The surface this binder covers is built largely from loops, with exposed tryptophan, tyrosine and histidine side chains and charged residues around the edges. It belongs to a GrpB family protein from Bacillales, possibly just one domain of it. The binder is a 79-residue minibinder with three helices and a tail. Every structure and every verdict on binding here was computed, and none was measured.

Target sequence: MITPIVLLEEYNLNWEKQFAYEKDKIIEAIGKHILEIEHIGSTSIKGMVAKPIIDIMVGVKDLQSVAQFVKPLEKIEFEYIHKPELIDRRFFRKGEWGQGICHLHICEISGTEWNEKLSFRDYLRSNPQKAKEYALLKKELASKYTDDRPTYTKKKEPFIRDVIEIAGRELF

Starting binder: GKPANEMTGDELLERYKELNRKLADIVGEGKNVPATEEYAEFIEFENELERLQELYRKDPAKRDQRYTITEQLELGKPP

Predicted starting complex, target first:
């Protein structure tokens, strides 16, 4: 049993090394199916406060191929988590329950999930003021919803949506 | 087996992990997941955990150990 669940850490330089390690393992396991693989989420933004869980996104041609990934990814300690509400993404996790260390998201290349996750990351990487706003929002929400990760995650969505919309407009 | 609404937090966690493991095997074999008994029980567990989340949202003072397991399972809407 654990409490609290929402614990933010200051940016850790080892997060890049952790991503690189997991990326190499994932490529070894399923690389023939990978079109792109990206470090996403807050741990991919230098200086950003985050839960110490590495988020990785793999782009594939067709999500039906995920059936072939279940056993190879299990051999490198990524467990498939069945989430019927996820239409355009499949989810694997690594680490003890409540103490996860890596989340792997598989989606079709150039789909909505792919584009939105990258747009959000890239915008915050290049816009320090917006990154600071996100960091403050997360600290506030983590304080209010320490034991309520679903609410913490849900309350971040308006900010994330706004950033994605801004990023789309600023491409011109 | 024991219905989800009668389980402790530890029982919920362990049974959910067992069910997910079985569903993962079914997915890896390319089989029709929704047609399985494991899927039906998995949905029952999802419904009970959603009920607990709603209960906590309406009255945080009633939050209990069963609710905190929903956080460990990362149920709800992942990022």
């Amino acid at each position: 049993m654990i409490t609290p669940i929402v614990l933010l850490e200051e940016y850790n330089l080892n997060w890049e090394k952790q991503f690189a390690y997991e990326k190499d393992k994932i490529i070894e396991a399923i690389g023939k199916h990978i079109l792109e693989i990206e470090h996403i989420g807050s741990t991919s933004i230098k200086g950003m406060v985050a839960k110490p869980i590495i988020d990785i996104m793999v782009g594939v041609k067709d999500l039906q191929s995920v059936a072939q990934f279940v056993k190879p990814l299990e051999k490198i300690e990524f467990e498939y988590i069945h989430k019927p509400e996820l239409i355009d993404r499949r989810f694997f996790r690594k680490g003890e329950w409540g103490q996860g260390i890596c989340h792997l998201h598989i989606c079709e290349i150039s789909g909505t999930e792919w584009n939105e996750k990258l747009s959000f990351r890239d915008y915050l990487r290049s816009n320090p003021q917006k990154a600071k706003e996100y960091a403050l929002l997360k600290k506030e929400l983590a304080s209010k919803y320490t034991d309520d990760r679903p609410t913490y995650t849900k309350k971040k969505e308006p900010f994330i949506r706004d950033v994605i919309e801004i990023a789309g407009r600023e491409l011109f | 087996g024991k219905p989800a609404n009668e389980m402790t937090g530890d029982e919920l966690l362990e049974r959910y992990k067992e069910l997910n493991r079985k569903l993962a095997d079914i997915v890896g074999e390319g089989k029709n997941v929704p047609a399985t008994e494991e899927y039906a029980e998995f949905i029952e567990f999802e419904n009970e955990l959603e009920r607990l989340q709603e209960l906590y949202r309406k009255d945080p003072a009633k939050r209990d150990q069963r609710y905190t397991i929903t956080e460990q399972l990362e149920l709800g809407k992942p990022p």

The first round changed the binder's asparagine 20 to serine, and predicted binding was far weaker. In helix 1, Asn20 had hydrogen-bonded to the backbone of the target's Tyr80 and His82 while resting against Ile81. The serine variant could not be placed reliably, probably because a short hydroxyl cannot stand in for an amide that bridges two backbone groups.

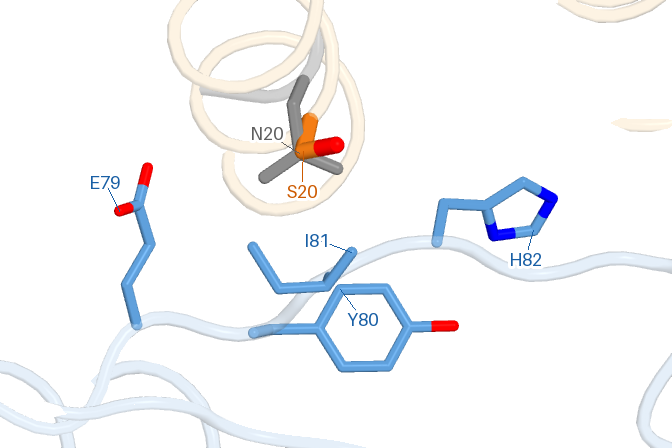
Asparagine 20 to serine, overlaid on the earlier pose, with the old side chain gray, the new one orange and the target's Glu79 to His82 blue. These views use one predicted model apiece and draw its polar contacts as dashes; the discussion ignores those that don't recur across predictions.

Round 2, again from the starting design, combined tyrosine 16 to phenylalanine, lysine 17 to leucine, phenylalanine 42 to asparagine and glutamate 74 to aspartate. The predicted loss was large. Binder Lys17 had lain against target Trp97, Phe42 against His82 and Pro84, and Glu74 had formed a salt bridge with Arg149, while Tyr16 only grazed the target. No dependable complex emerged, and the blame cannot be divided.

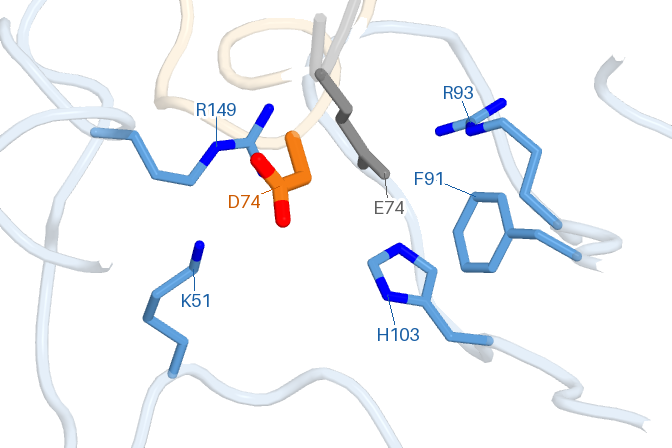
Glutamate 74 to aspartate on the earlier pose, near the target's Phe91, Arg93 and Arg149.

Tyrosine 39 to histidine, in round 3, gave a predicted gain and became the current lead. In helix 2, the tyrosine had simply leaned on the target's His82. Histidine kept that contact, added a hydrogen bond to it and reached Pro84. A compact ring with polar nitrogens seems to suit this neighbor.

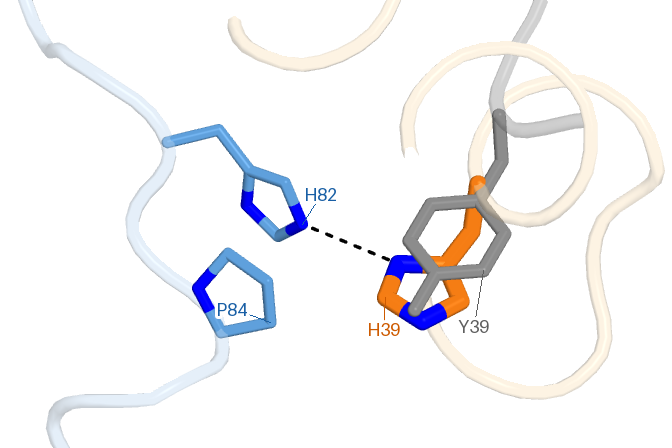
Tyrosine 39 to histidine beside the target's His82 and Pro84.

Round 4 tried valine 33 to leucine, and predicted binding was essentially unchanged, so the lead stayed. The longer loop residue now pressed on the target's His82, but the binder shifted, losing His39's contact with Pro84 and Glu74's salt bridge to Arg149. These changes may have cancelled out.

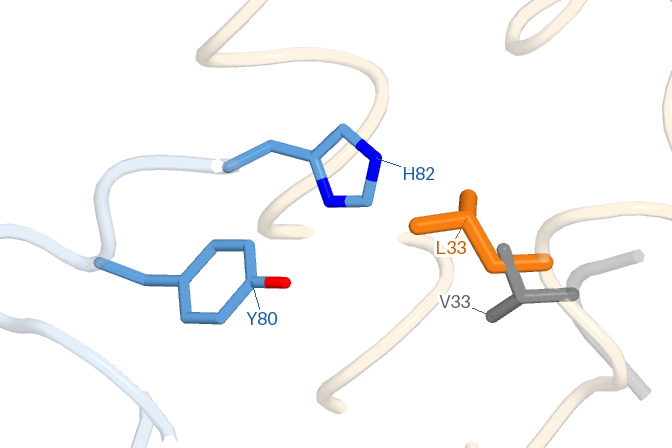
Valine 33 to leucine near the target's Tyr80 and His82.

With leucine 75 to lysine in round 5, predicted binding was weaker. This tail leucine had only brushed the target's Lys83, and lysine found no lasting partner. The binder moved, and His39 lost its hydrogen bond to His82. A positive charge near Lys83 may be unwelcome, though the slight original contact explains little.

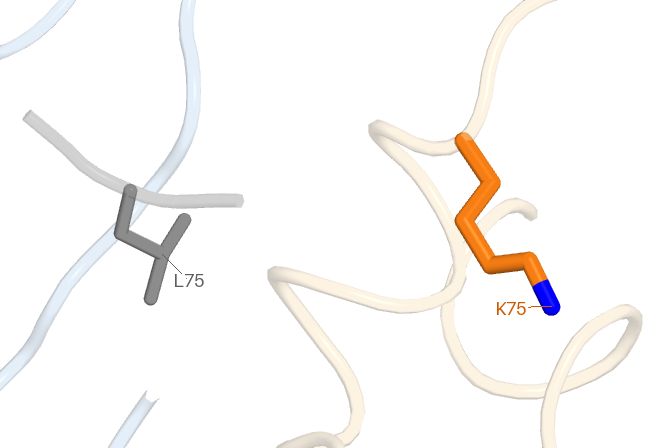
Leucine 75 to lysine, with the old binder overlaid on the new pose and no target residue close enough to draw.

Round 6 changed asparagine 20 to lysine, for a large predicted loss. The model no longer settled on a binding mode. Lysine is long and can only donate hydrogen bonds, so it presumably cannot reproduce the amide's fit to the target backbone at Tyr80 and His82.

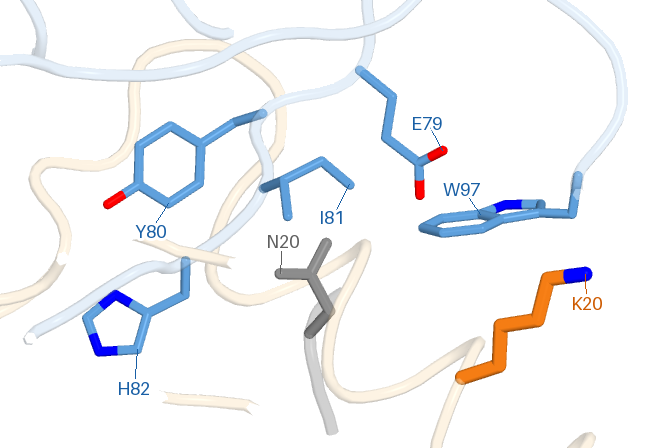
Asparagine 20 to lysine on the earlier pose, by the target's Glu79 to His82 and Trp97.

Alanine 24 to leucine followed in round 7, and predicted binding fell sharply. The alanine, one helical turn from Asn20, had sat against the target's Tyr80, and with leucine the placement became uncertain. The likely reading is that helix 1 lies too close here to take a larger side chain comfortably.

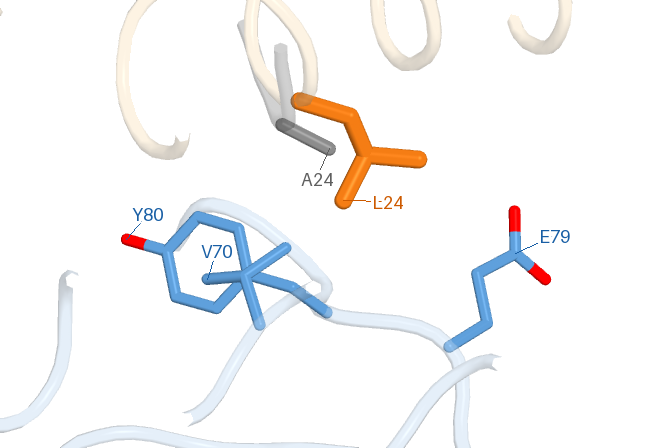
Alanine 24 to leucine among the target's Val70, Glu79 and Tyr80.

Round 8 changed glutamine 72 to leucine. Predicted binding was far stronger, and this became the current lead. The helix 3 glutamine had hardly reached the target's Trp97, whereas leucine packed against it and made a backbone hydrogen bond to Lys83. The binder repositioned, bringing its Leu13 and Tyr67 onto the target's N-terminal residues and giving up salt bridges to Asp147 and Arg149. Covering the indole ring with a nonpolar side chain plausibly drove the gain.

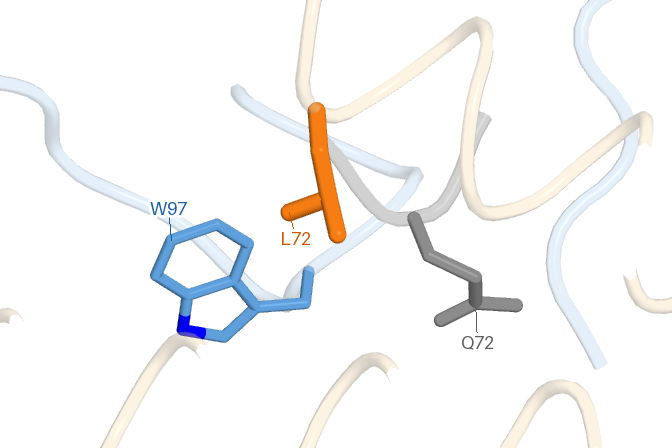
Glutamine 72 to leucine at the target's Trp97, with the old binder overlaid on the new pose.

Round 9 brought alanine 24 to glutamate, valine 33 to glycine, phenylalanine 42 to isoleucine and glutamate 71 to leucine, and the result was a large predicted loss. Binder Glu24 put a negative charge near the target's Glu74 and Glu79, while positions 33 and 42 largely let go of His82. Leu71 traded a salt bridge with Arg149 for packing on Trp97 and Gly98. Bulk and repulsion at position 24 are suspects, but neither was isolated.

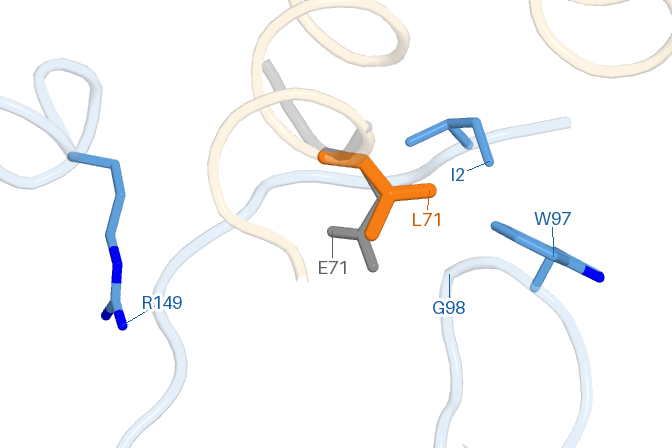
Glutamate 71 to leucine with the target's Ile2, Trp97, Gly98 and Arg149.

In round 10, glutamate 74 to leucine, leucine 75 to isoleucine, lysine 77 to arginine and proline 79 to isoleucine left predicted binding about level, and none was kept. Binder Leu74 stayed against the target's Arg149 and Pro150 but lost a hydrogen bond to Thr153. Ile75 still lay on Phe91 and Trp97, as Leu75 did in the lead. Arg77 gained a backbone hydrogen bond to Arg89, and Ile79 remained by Ile40 and Lys117. Similar contacts may explain the similar result.

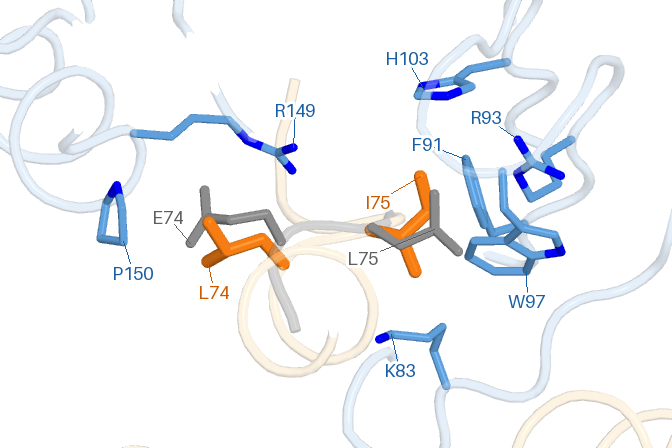
Leucine 75 to isoleucine and glutamate 74 to leucine, near the target's Phe91, Trp97, Arg149 and Pro150.

Round 11 made tyrosine 16 to arginine, asparagine 20 to tyrosine, glutamate 46 to leucine and proline 78 to lysine. Predicted binding was much weaker, with no trustworthy pose. In the lead, binder Tyr16 and Glu46 both made polar contacts with the target's Lys83, and Pro78 was barely involved. Losing Asn20 could have been enough, judging by its single replacements, though the others may have contributed.

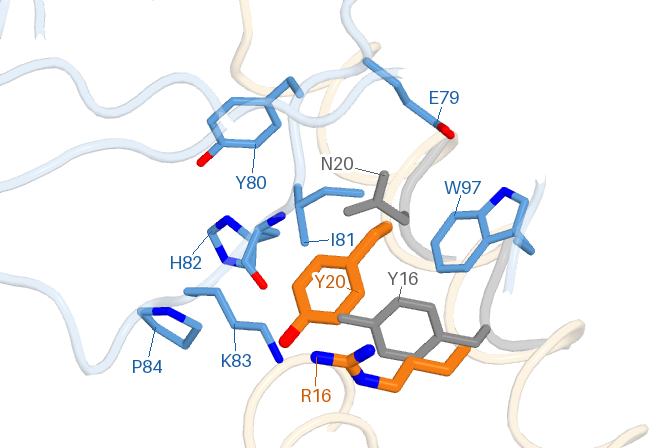
Asparagine 20 to tyrosine and tyrosine 16 to arginine on the earlier pose, by the target's Glu79 to Pro84 and Trp97.

Tyrosine 67 to leucine made no real difference to predicted binding in round 12 and was set aside. The helix 3 tyrosine had covered the target's Thr3 and Pro4. Leucine kept only Pro4, while binder Arg63 regained a salt bridge with Asp147. The ring appears dispensable here.

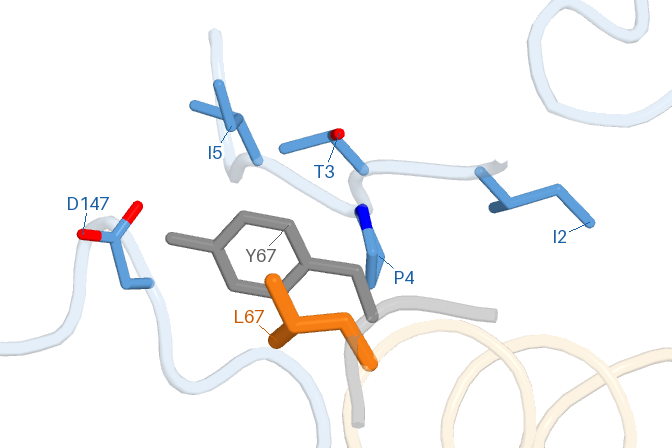
Tyrosine 67 to leucine beside the target's Ile2 to Ile5 and Asp147.

Round 13 changed proline 78 to phenylalanine. Predicted binding held steady, and so did the lead. Proline had just skimmed the target's Arg89 and Lys117, while the ring packed on both and on Ile40 and His105. Binder Pro79 lost its contact with Gly41, but the contacts do not really explain why the extra packing earned nothing.

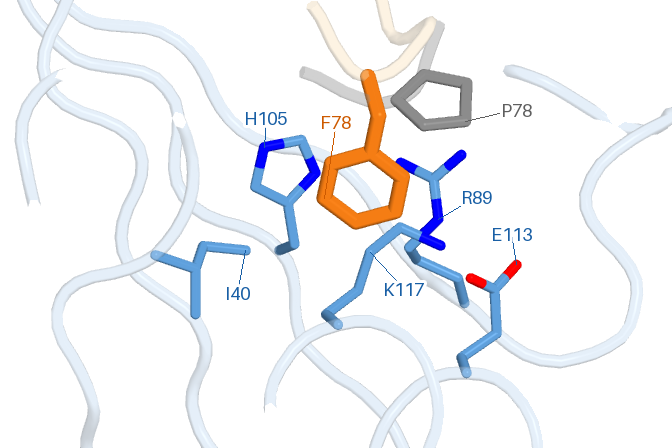
Proline 78 to phenylalanine among the target's Ile40, Arg89, His105 and Lys117.

A large predicted loss came from round 14, which combined lysine 17 to glycine, asparagine 20 to lysine, glutamate 71 to isoleucine and leucine 72 to phenylalanine. The binder had no well-defined position. Its Lys17 and Leu72 had both contacted the target's Trp97, and Glu71 had paired with Arg149. Since lysine at 20 had the same effect alone, this says little about the other replacements.

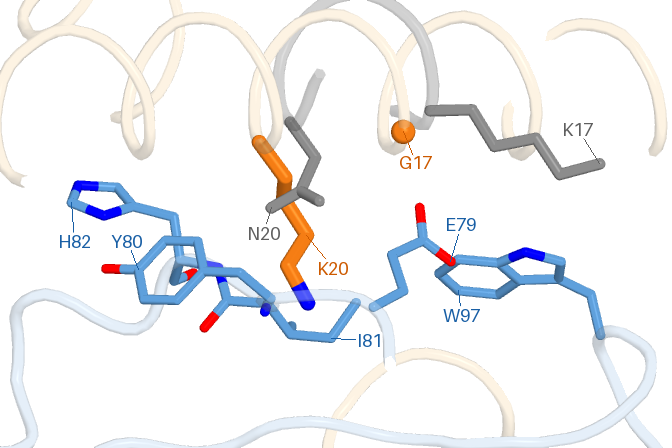
Asparagine 20 to lysine and lysine 17 to glycine on the earlier pose, near the target's Glu79 to His82 and Trp97.

Round 15 introduced arginine 21 to lysine, leucine 23 to phenylalanine, glutamate 46 to glutamine and glutamate 71 to aspartate, and predicted binding was weaker. Binder Lys21 gained a salt bridge to the target's Glu74, and Phe23 reached Tyr80 as well as His82. Gln46 swapped a salt bridge with Lys83 for a hydrogen bond to Glu85, and Asp71 kept Arg149 but left Ile2. Several of these changes look helpful, so the cause of the loss is unclear.

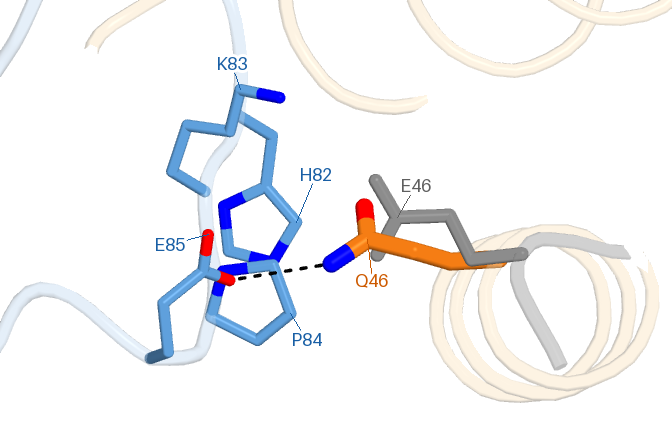
Glutamate 46 to glutamine by the target's His82 to Glu85.

Round 16 combined valine 27 to tyrosine, glutamate 71 to tyrosine, proline 78 to isoleucine and proline 79 to phenylalanine. The set gave a predicted gain and became the current lead. Binder Tyr27 extended valine's contacts with the target's Val70 and Tyr80 to Val66 and Ala67, and hydrogen-bonded to Arg90. Tyr71 gave up the Arg149 salt bridge to cover Trp97 and bond to the Gly98 backbone. Ile78 settled against Ile40, Arg89, His105 and Lys117, while Phe79 reached Phe120 and Ile160 and made a backbone hydrogen bond to Lys156. Broader nonpolar coverage probably helped, but no single replacement can take the credit.

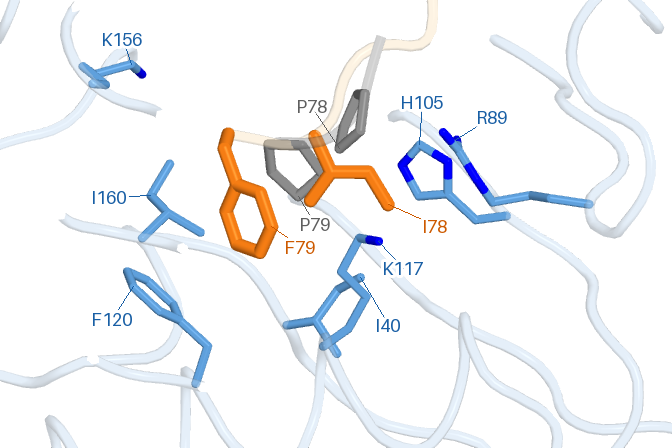
Proline 79 to phenylalanine and proline 78 to isoleucine, with the target's Ile40, His105, Lys117, Phe120 and Ile160.

Round 17 tried arginine 21 to methionine, glycine 28 to alanine, histidine 39 to phenylalanine and glycine 76 to arginine. Predicted binding was weaker, and the set was dropped. Binder Ala28 added packing on the target's Val70 and Lys71, and Arg76 formed a salt bridge with Glu85. However, Met21 lost the salt bridge to target Glu74, Phe39 could not hydrogen-bond to His82, and binder Leu75 lost its backbone bond to Lys83. Those losses may have outweighed the additions.

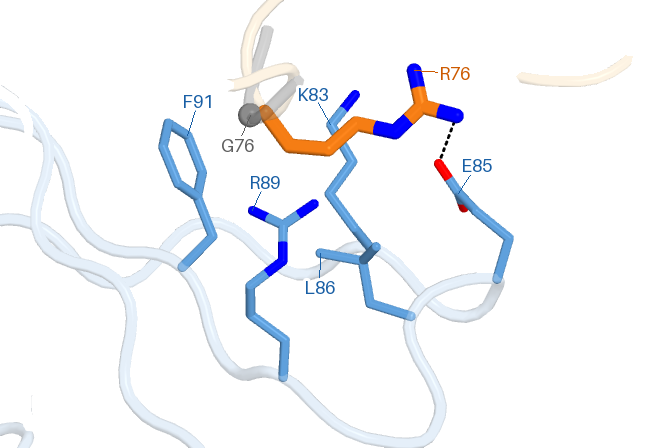
Glycine 76 to arginine among the target's Lys83, Glu85, Leu86, Arg89 and Phe91.

The best design overall came from round 16, with a confidently modelled interface and far stronger predicted binding than the start. It carries Tyr27, His39, Tyr71, Leu72, Ile78 and Phe79.

Final binder: GKPANEMTGDELLERYKELNRKLADIYGEGKNVPATEEHAEFIEFENELERLQELYRKDPAKRDQRYTITYLLELGKIF

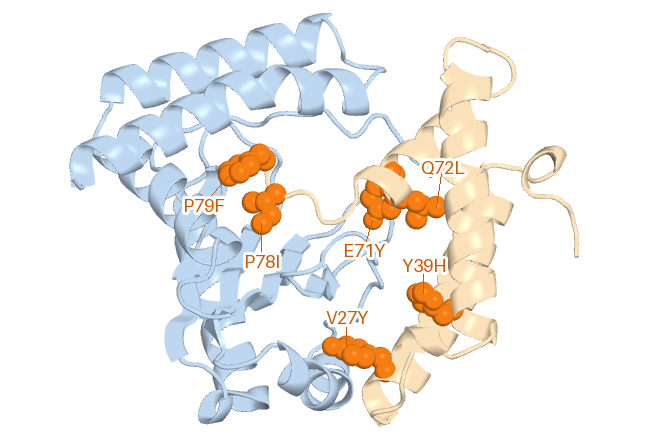
The final complex, with the target pale blue, the binder pale orange and side chains that differ from the start as orange spheres.

For this target, the predictions favor a binder that grips the loop from Tyr80 to Lys83 and covers Trp97. On the binder, that means asparagine at 20 for the backbone hydrogen bonds, a small residue at 24 against Tyr80, and histidine at 39 to bond with His82. Leucine at 72, against Trp97, gave the largest predicted gain, and an aliphatic side chain at 75 suits the neighboring Phe91. Tyrosines at 27 and 71 with hydrophobic residues at 78 and 79 are favored as a group, while 33 and 67 tolerated leucine.

The predictions argue against replacing Asn20, enlarging Ala24 or putting lysine at 75. They also caution against adding contacts for their own sake, since extra packing at 33 or 78 alone brought no modelled benefit.